A binder for this site on aspartate carbamoyltransferase from Halomonadaceae faced a mixed chemical problem. The surface is largely loops, with acidic and basic side chains lying among prolines and aromatic rings, and any polar group that gives up its water there needs a partner in exchange.

The target sequence was: MTSHLLSVDSLSRDWVDHLLRVAGRMEPIASRRKVTRVLEGAVLGNLFFEASTRTRVSFNAAFCRLGGSVCDTTGFTFSSMAKGESLYDTSRVMSGYCDALVMRHPDQGSVAEFAEAVNVPVINGGDGPGEHPSQALLDLYTIDKEFTRLGKHLAGAHLLLTGDLKYGRTVHSLIKLLSLYEPLRITLVSPPGLEMPRHLIDLVASRGHRIEERESLDSDFSDLDVVYTTRIQKERFTEELSESFAGVSQNFRVDKAFLDRHCSATTVVMHPLPRDSRPGANDLDVDLNGDPRLAIFRQTDNGIPVRMAIFATLLQVEDLIERDLRDVGWFVPRTFGVDDRTL

The starting minibinder, 90 residues long, was: GLEELREILEEFKEELEEIPDDDREYLFFYQLDDLLRYFKKKAGGEGKNDDPDVTEEQYARLYSLFFRALVWDDEEAEEKLAEKLKEIYR

Predicted complex (target, then binder):
């Protein structure tokens, strides 16, 4: 009965496939060609105990695109509540005001505990070192959309995941979500000390996927279908990363030269953002801007239809969307290019 | 000690204030990792990679206390963080 989105671990392949189909049906609304009022009168509680502008704004925008209204935590004295009120009491009060909740909290497991106490759908917007399920879903949607456009299939696809794989929670949720599907080839490249946790590698391998670790991006990569990059935080790029790697490639940068050497015209390049754009950074280079393989802005845009799909599914209105569509009455003065959705 | 912790937290707070909130995701993890390595070394722990040697449950608790102390300026969390570090590394 109750539908929450708390973790990737609780998701079945059938549920995810349904969600992605609903996200596809959101595209006319997300692209500002249609409007809907299926959630007119509904109120979202957007409870961010830990700041995250992109996550907060994207959930807000998605709920508004469905015709709903958003009650942002800035309208409640959140710092005062955090100091003197129990999480349970504050959250239970908010659940009485709202029809759905997005909650981000620094305590791992807190969003799930809260969801047990309330009678409205709860979406985990991040729980400390725990889960980030909506990002994983939008990443999978991006892969699905890009592959469909390119005539490719996920089964047997070869994915390179590179960057900080130890603290990159987005890649942790993504790899678990991908593991629900037909066998993949997954190659992991990270600096020493920033490797993917062993238990995740073991989980993915146990589900029949071919997963391997390599030491550097200097390897000969063929048949790369997806290059998924994550940030290596410059402020903490330690002497271990720069000094102890003598004699082994220290380059964890993905740039146009890398793509031209190791990838095809149909390789999809992804990054959850933000990237480190400073010269020489070990991240996704800006020299890729304008390259049609670069999907990061389409990836960001896909966060809207996916979050709309999450709300519509959890509030059980996905079957009503096409019944309440109207053409938009305003103009969006934008020229489409390689970074935009196909016309 | 608590005084050492406070000095480290002030340094970390200055780093955070220079960075937009969306750019801070990894920094919190790195700062916490540095903190754990510092106190492990102070307790005489040695080893390759300076692994903090904490369970996932301990890490989640340390992250929570660290965030509250650093971002919410929670003095009680700061004291609990110091006690927890002493407990783990002594």
């Amino acid at each position: 009965m109750t539908s929450h989105l708390l973790s990737v671990d609780s998701l079945s392949r059938d549920w995810v496939d349904h969600l992605l189909r609903v996200a596809g049906r959101m595209e006319p609304i997300a692209s500002r060609r249609k409007v809907t009022r299926v959630l007119e009168g509904a109120v979202l509680g957007n409870l961010f105990f830990e700041a995250s502008t992109r996550t907060r704004v994207s959930f807000n925008a998605a709920f508004c695109r469905l015709g709903g209204s958003v009650c942002d935590t800035t309208g409640f004295t959140f710092s005062s509540m955090a100091k003197g009120e129990s999480l349970y009491d504050t959250s239970r009060v908010m659940s009485g005001y709202c029809d759905a909740l997005v909650m981000r909290h620094p305590d791992q497991g807190s969003v799930a505990e809260f969801a047990e106490a309330v009678n409205v759908p709860v979406i985990n917007g991040g729980d400390g070192p725990g889960e980030h399920p909506s990002q994983a879903l939008l990443d999978l949607y991006t892969i699905d959309k890009e592959f469909t456009r390119l005539g490719k299939h996920l089964a047997g696809a070869h994915l390179l995941l590179t960057g900080d794989l130890k603290y990159g929670r987005t890649v942790h949720s993504l790899i678990k979500l991908l593991s629900l599907y037909e066998p993949l080839r997954i190659t992991l490249v990270s600096p020493p000390g920033l490797e993917m946790p062993r238990h995740l590698i073991d989980l993915v391998a146990s589900r029949g996927h071919r997963i391997e670790e390599r030491e550097s991006l200097d390897s000969d990569f063929s048949d790369l279908d997806v290059v998924y990059t994550t940030r290596i935080q410059k402020e903490r790029f330690t002497e271990e990363l720069s000094e102890s790697f003598a004699g082994v490639s220290q380059n964890f940068r993905v740039d146009k030269a890398f793509l031209d050497r190791h990838c095809s015209a149909t390789t999809v390049v992804m990054h959850p953002l933000p990237r480190d754009s400073r010269p020489g950074a070990n991240d996704l280079d800006v020299d890729l801007n304008g390259d049609p393989r670069l999907a990061i802005f389409r990836q960001t845009d896909n966060g809207i239809p996916v979050r709309m799909a999450i709300f519509a599914t959890l509030l059980q209105v996905e079957d009503l969307i096409e019944r309440d569509l109207r053409d938009v009455g305003w103009f969006v003065p934008r020229t489409f290019g390689v970074d935009d959705r196909t016309l | 000690g608590l005084e050492e912790l406070r000095e480290i937290l002030e340094e970390f707070k200055e780093e955070l204030e220079e960075i937009p909130d969306d750019d801070r995701e990894y920094l919190f993890f790195y700062q916490l990792d540095d903190l754990l390595r510092y106190f492990k070394k102070k307790a005489g722990g040695e080893g390759k990679n300076d692994d903090p040697d904490v369970t996932e449950e301990q890490y989640a608790r340390l992250y929570s206390l660290f965030f509250r102390a650093l971002v919410w300026d929670d003095e009680e969390a700061e004291e609990k963080l110091a006690e927890k570090l002493k407990e783990i590394y002594r």

All structures and binding effects described here were computed, and none was measured.

The first design carried D33M+Y63H+S64Y. In the binder's second helix, D33 had hydrogen-bonded to target Y167. In its third, Y63 had bonded to target E50 while lying against P106, G128 and P129, and binder S64 had bonded to target D107. The predicted effect on binding was highly unfavorable. No reliable pose emerged, so the loss could not be traced to one swap.

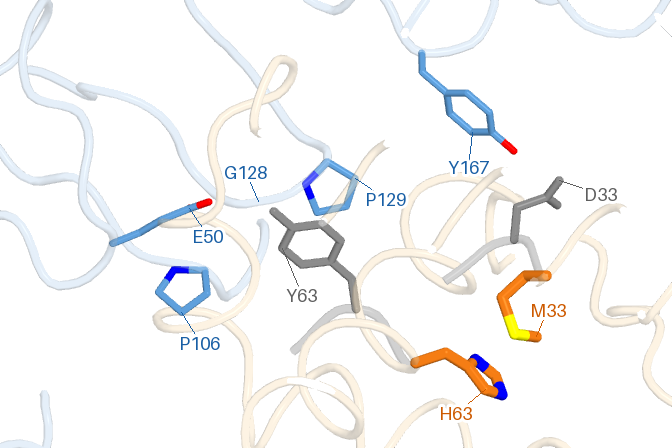
Y63H and D33M are laid onto the earlier pose near target E50, P106 and Y167, with old side chains gray, new ones orange and target residues blue. The close-ups each come from a single predicted structure, whose polar contacts are dashed; the text goes by what most predictions agree on, which may be fewer bonds.

F12L+D33G changed a first-helix phenylalanine that grazed target R236, along with the aspartate bonded to target Y167. Set against the start, its predicted binding was about the same, and it was not kept. The pose shifted, L12 met target F237, and G33 hardly reached Y167. New contacts may have offset the lost ones.

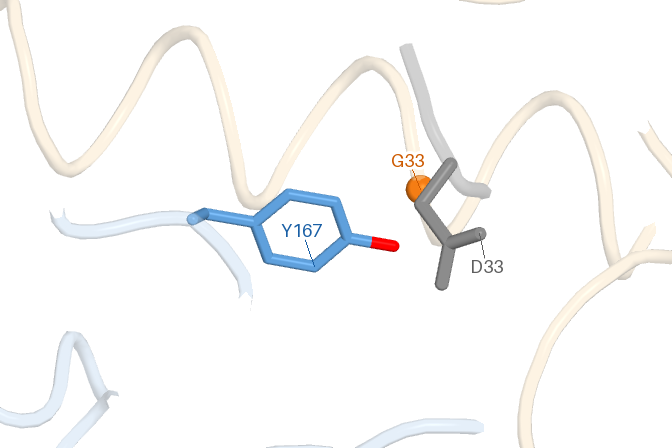
D33G is shown beside target Y167.

I19V+K48P+D50G altered the binder's loops. I19 had rested on target E235, K48 had no regular partner, and D50 had sat near target E240. The swaps seemed to enhance predicted affinity, and all were carried forward. P48 now lay against E240, while V19 and G50 made no lasting contact. Relief of repulsion between two carboxylates was a plausible cause, though no swap was tested alone.

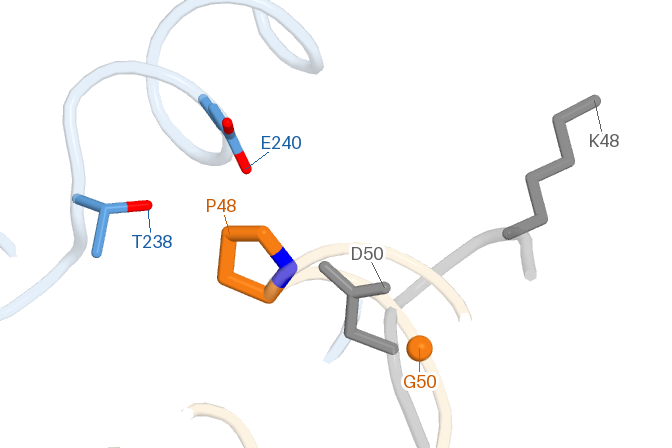
K48P and D50G appear near target T238 and E240, with the old binder laid onto the new pose.

Consider Y26G+P48Q+D74A. Second-helix Y26 had lain against target D164, Y167 and G168, P48 had touched target E240, and loop residue D74 had no steady partner. The combination badly hurt predicted binding and gave no dependable pose. Glycine at 26 may have left a gap and loosened the helix.

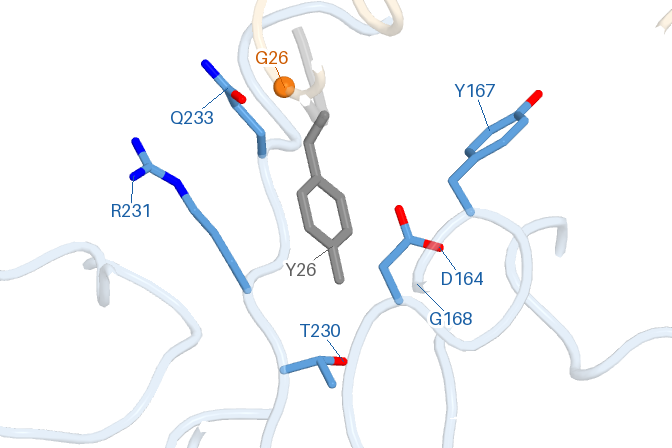
Y26G is laid onto the earlier pose among target D164, Y167 and G168.

D22G+D74E changed that free loop position and a second-helix aspartate, which had formed a salt bridge with target R54 and hydrogen bonds to the backbone of T53 and R54. Once the swaps were made, the modelled interaction was weakened. G22 only brushed T53, binder D21 lost its hold on target A51 and T53, and E74 stayed unengaged. The missing carboxylate had probably anchored this end of the helix.

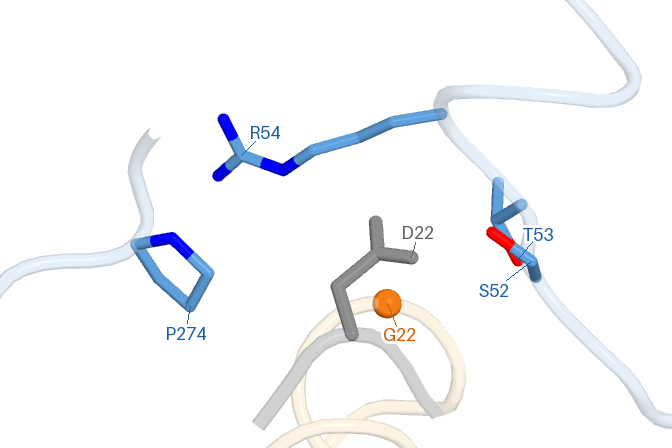
D22G is shown with target S52, T53 and R54.

Y63R+D74S replaced the tyrosine that spanned target E50, P106, G128 and P129, together with the free loop aspartate. With these in place, the binder was predicted to fall far short of the best design so far. R63 formed a salt bridge with E50 and still touched P129, but left P106 and G128. An ion pair apparently could not substitute for the fit of a flat ring.

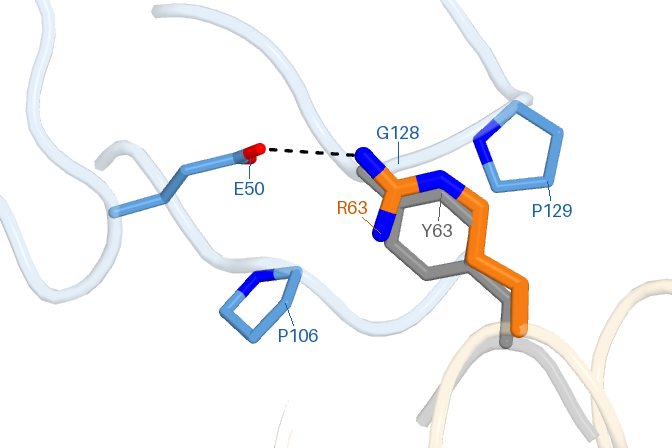
Y63R is shown among target E50, P106, G128 and P129.

F29M+F67R exchanged two binder rings: second-helix F29 had covered target P129 and Y167, and third-helix F67 had covered target E50 and P106. The computed effect was strongly unfavorable. The complex could not be placed with confidence, leaving lost aromatic packing as only a possible explanation.

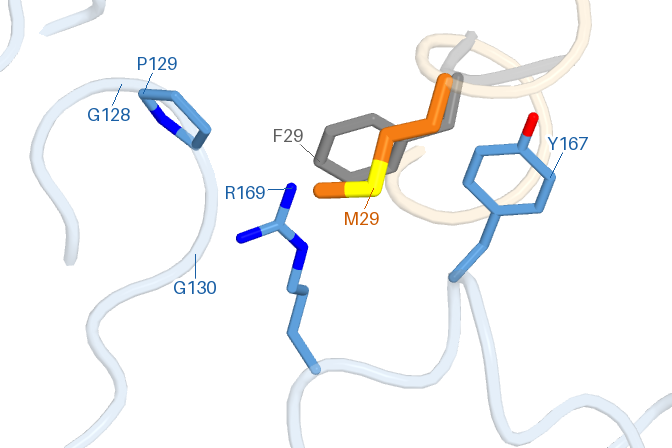
F29M appears with target P129, Y167 and R169.

E15D+D22S+E25Q+Y63F altered three acids that had paired with target R236, R54 and R169, respectively, and removed the hydroxyl bonded to target E50. Against the best design so far, its predicted binding was far inferior. With several polar links changed and no trustworthy pose, their contributions could not be separated.

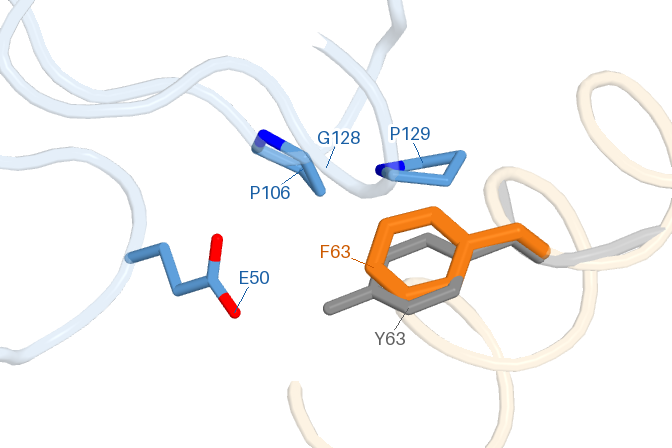
Y63F is laid onto the earlier pose near target E50, P106 and P129.

D34E+Y63R lengthened a second-helix acid paired with target R236 and again replaced the tyrosine bonded to target E50. The pair seemed to diminish predicted affinity sharply. E34 lost the salt bridge, while R63 paired with E50, bonded to the backbone of target P106 and touched G128 and P129. Even this well-connected arginine may have been a poor substitute for the ring, although the longer acid could have shared the blame.

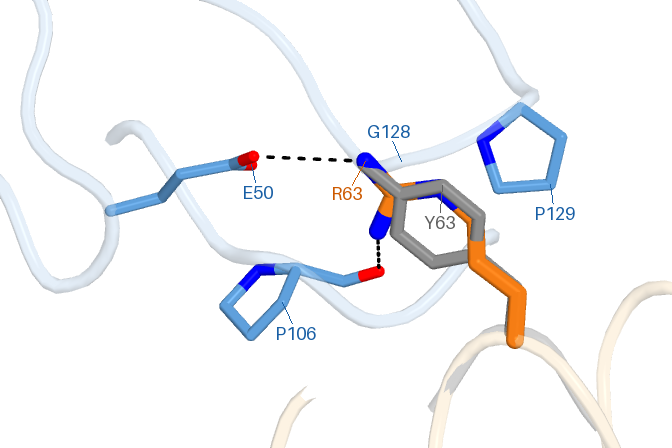
Y63R appears beside target E50, P106, G128 and P129.

Take D23W+N49V+Y63S. Second-helix D23 had paired with target R231, loop residue N49 had touched target L241, and Y63 had covered the target's P106 and P129. The swaps greatly hurt computed binding, and no credible pose remained. A bulky ring in place of a paired charge and a small serine in place of tyrosine were both plausible costs.

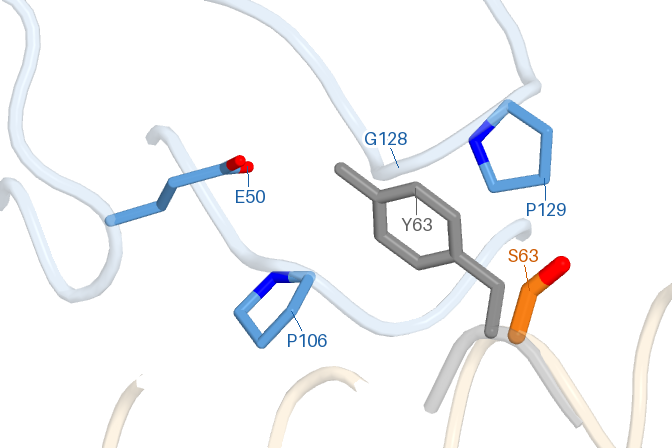
Y63S is laid onto the earlier pose beside target E50, P106 and P129.

D22E+F29E extended the acid held by target T53 and R54 and put a charge where a ring had met target P129 and Y167. Once this was done, the predicted interaction was severely undermined. No pose was reliable, but glutamate may have overreached at 22 and been costly to bury at 29.

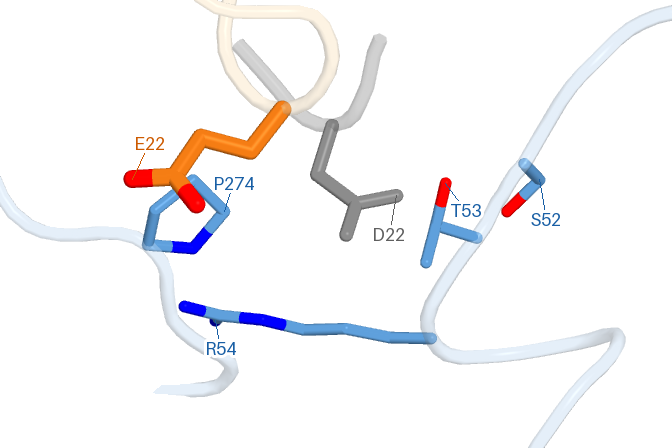
D22E is laid onto the earlier pose near target S52, T53 and R54.

E25Q+Y59F+R61K+R68K neutralized the acid paired with target R169 and made conservative third-helix swaps. Y59 had touched target P129, R61 had no steady partner, and R68 had paired with target D107. With these in place, the binder outperformed the best design so far in predicted binding, and all four were kept. Q25 lay loosely near target E50, R104 and R169, F59 reached target Y167 as well as P129, and K68 preserved the salt bridge. Better ring packing or less charge near E50 might have explained the gain.

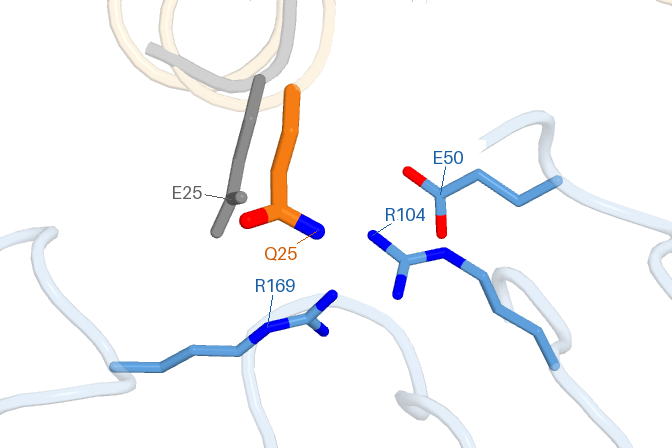
E25Q is shown with target E50, R104 and R169.

F67K+K68R+V71F+W72M reworked the third helix. F67 had rested on target E50 and P106, K68 had paired with target D107, V71 had been unengaged, and W72 had lain against target F49 and P106. The predicted effect was very unfavorable, with no convincing pose. Removing two rings from around P106 was a likely contributor.

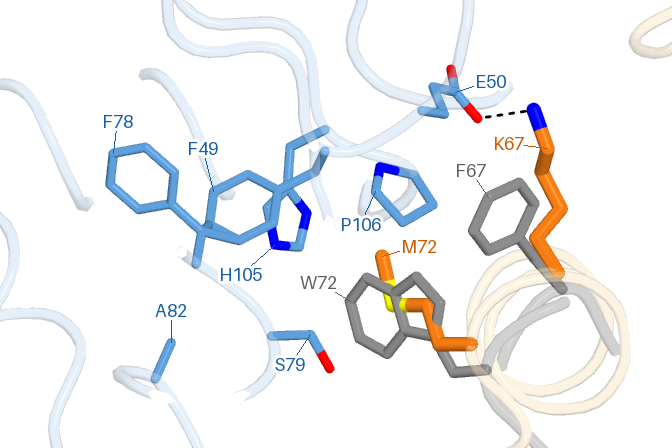
W72M and F67K appear near target F49, E50 and P106.

Y26Q+Q31R changed the second helix, where Y26 by then touched target G168 and bonded to T230, and Q31 had no regular partner. Against the best design so far, its predicted binding was superior, and both swaps were retained. Q26 hydrogen-bonded to target D164, Q233 and the backbone of R231, whereas R31 only skimmed target E235. An amide, able to donate and accept hydrogen bonds, probably suited this polar recess better than either a ring or glycine.

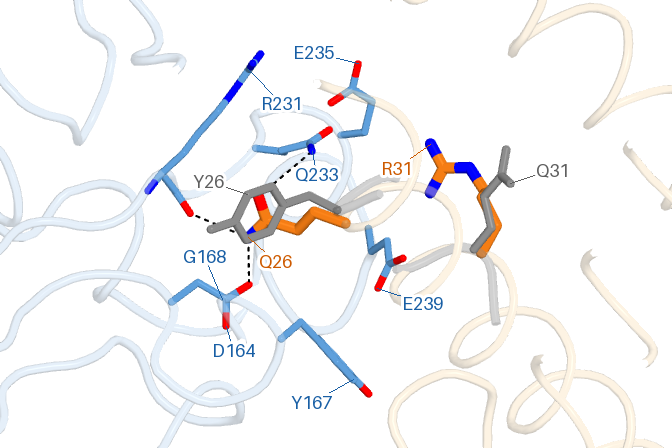
Y26Q and Q31R are shown with target D164, R231, Q233 and E235.

E7K+N49I reversed a first-helix charge with no steady target contact and replaced the loop asparagine resting on target L241. The swaps seemed to leave predicted affinity intact and were not adopted. K7 found no partner and I49 scarcely met L241, suggesting that both positions were peripheral.

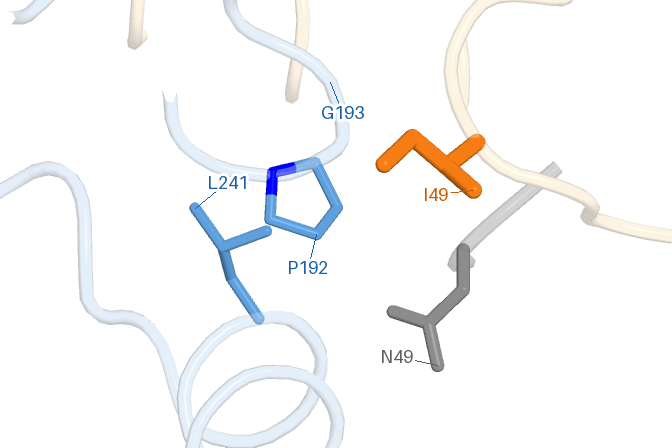
N49I appears near target P192, G193 and L241, with the old binder laid onto the new pose.

Consider D21S+Y30F+F67M+D74N. In the second helix, D21 had gripped target A51, S52 and T53, and Y30 had bonded to target D164 while touching Y167, Q233 and R236. F67 had covered target E50 and P106, and D74 had grazed target K83. The set hurt predicted binding greatly. S21 kept just a bond to T53, F30 lost D164 and Y167 while gaining target L194 and F245, M67 kept the old partners, and N74 had none. Binder D23 also lost its salt bridge to target R231. New nonpolar contacts apparently did not repay the broken polar network.

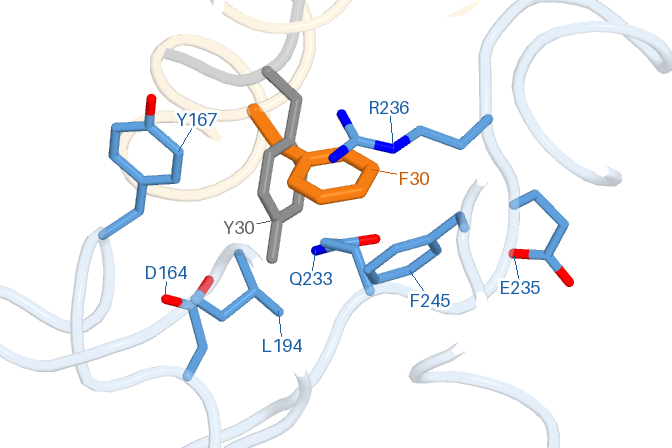
Y30F is shown among target D164, Y167, L194 and F245.

The best design overall combined I19V+K48P+D50G, E25Q+Y59F+R61K+R68K and Y26Q+Q31R. It had a confidently modelled interface and was predicted to bind far better than the start.

Its sequence was: GLEELREILEEFKEELEEVPDDDRQQLFFYRLDDLLRYFKKKAGGEGPNGDPDVTEEQFAKLYSLFFKALVWDDEEAEEKLAEKLKEIYR

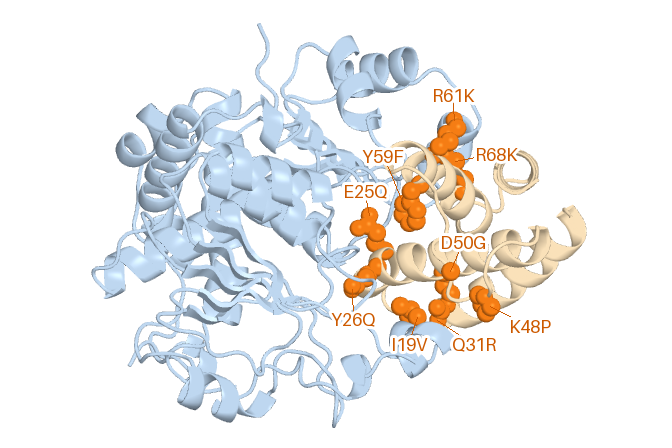
The whole final complex shows the target in pale blue and the binder in pale orange, with side chains that differ from the start as orange spheres.

The predictions favored an interface carried by two binder helices. On the second helix, they favored short acids at 21, 22 and 23 facing target T53, R54 and R231, and another at 34 facing target R236. Glutamine at 26 and tyrosine at 30 supplied hydrogen bonds to target D164, and phenylalanine at 29 covered target P129 and Y167. On the third helix, they favored aromatic rings at 59, 63, 67 and 72 over the target surface around Y167, P129, P106 and F49, with serine at 64 and a base at 68 for target D107. Neutral residues at binder 25 and 50 accompanied gains, though only within groups of swaps.

The changes to avoid, on the same grouped evidence, were replacing binder Y63, resizing D22, stripping the side chain from 26, and trading the rings at 29 or 67 for charged or flexible side chains.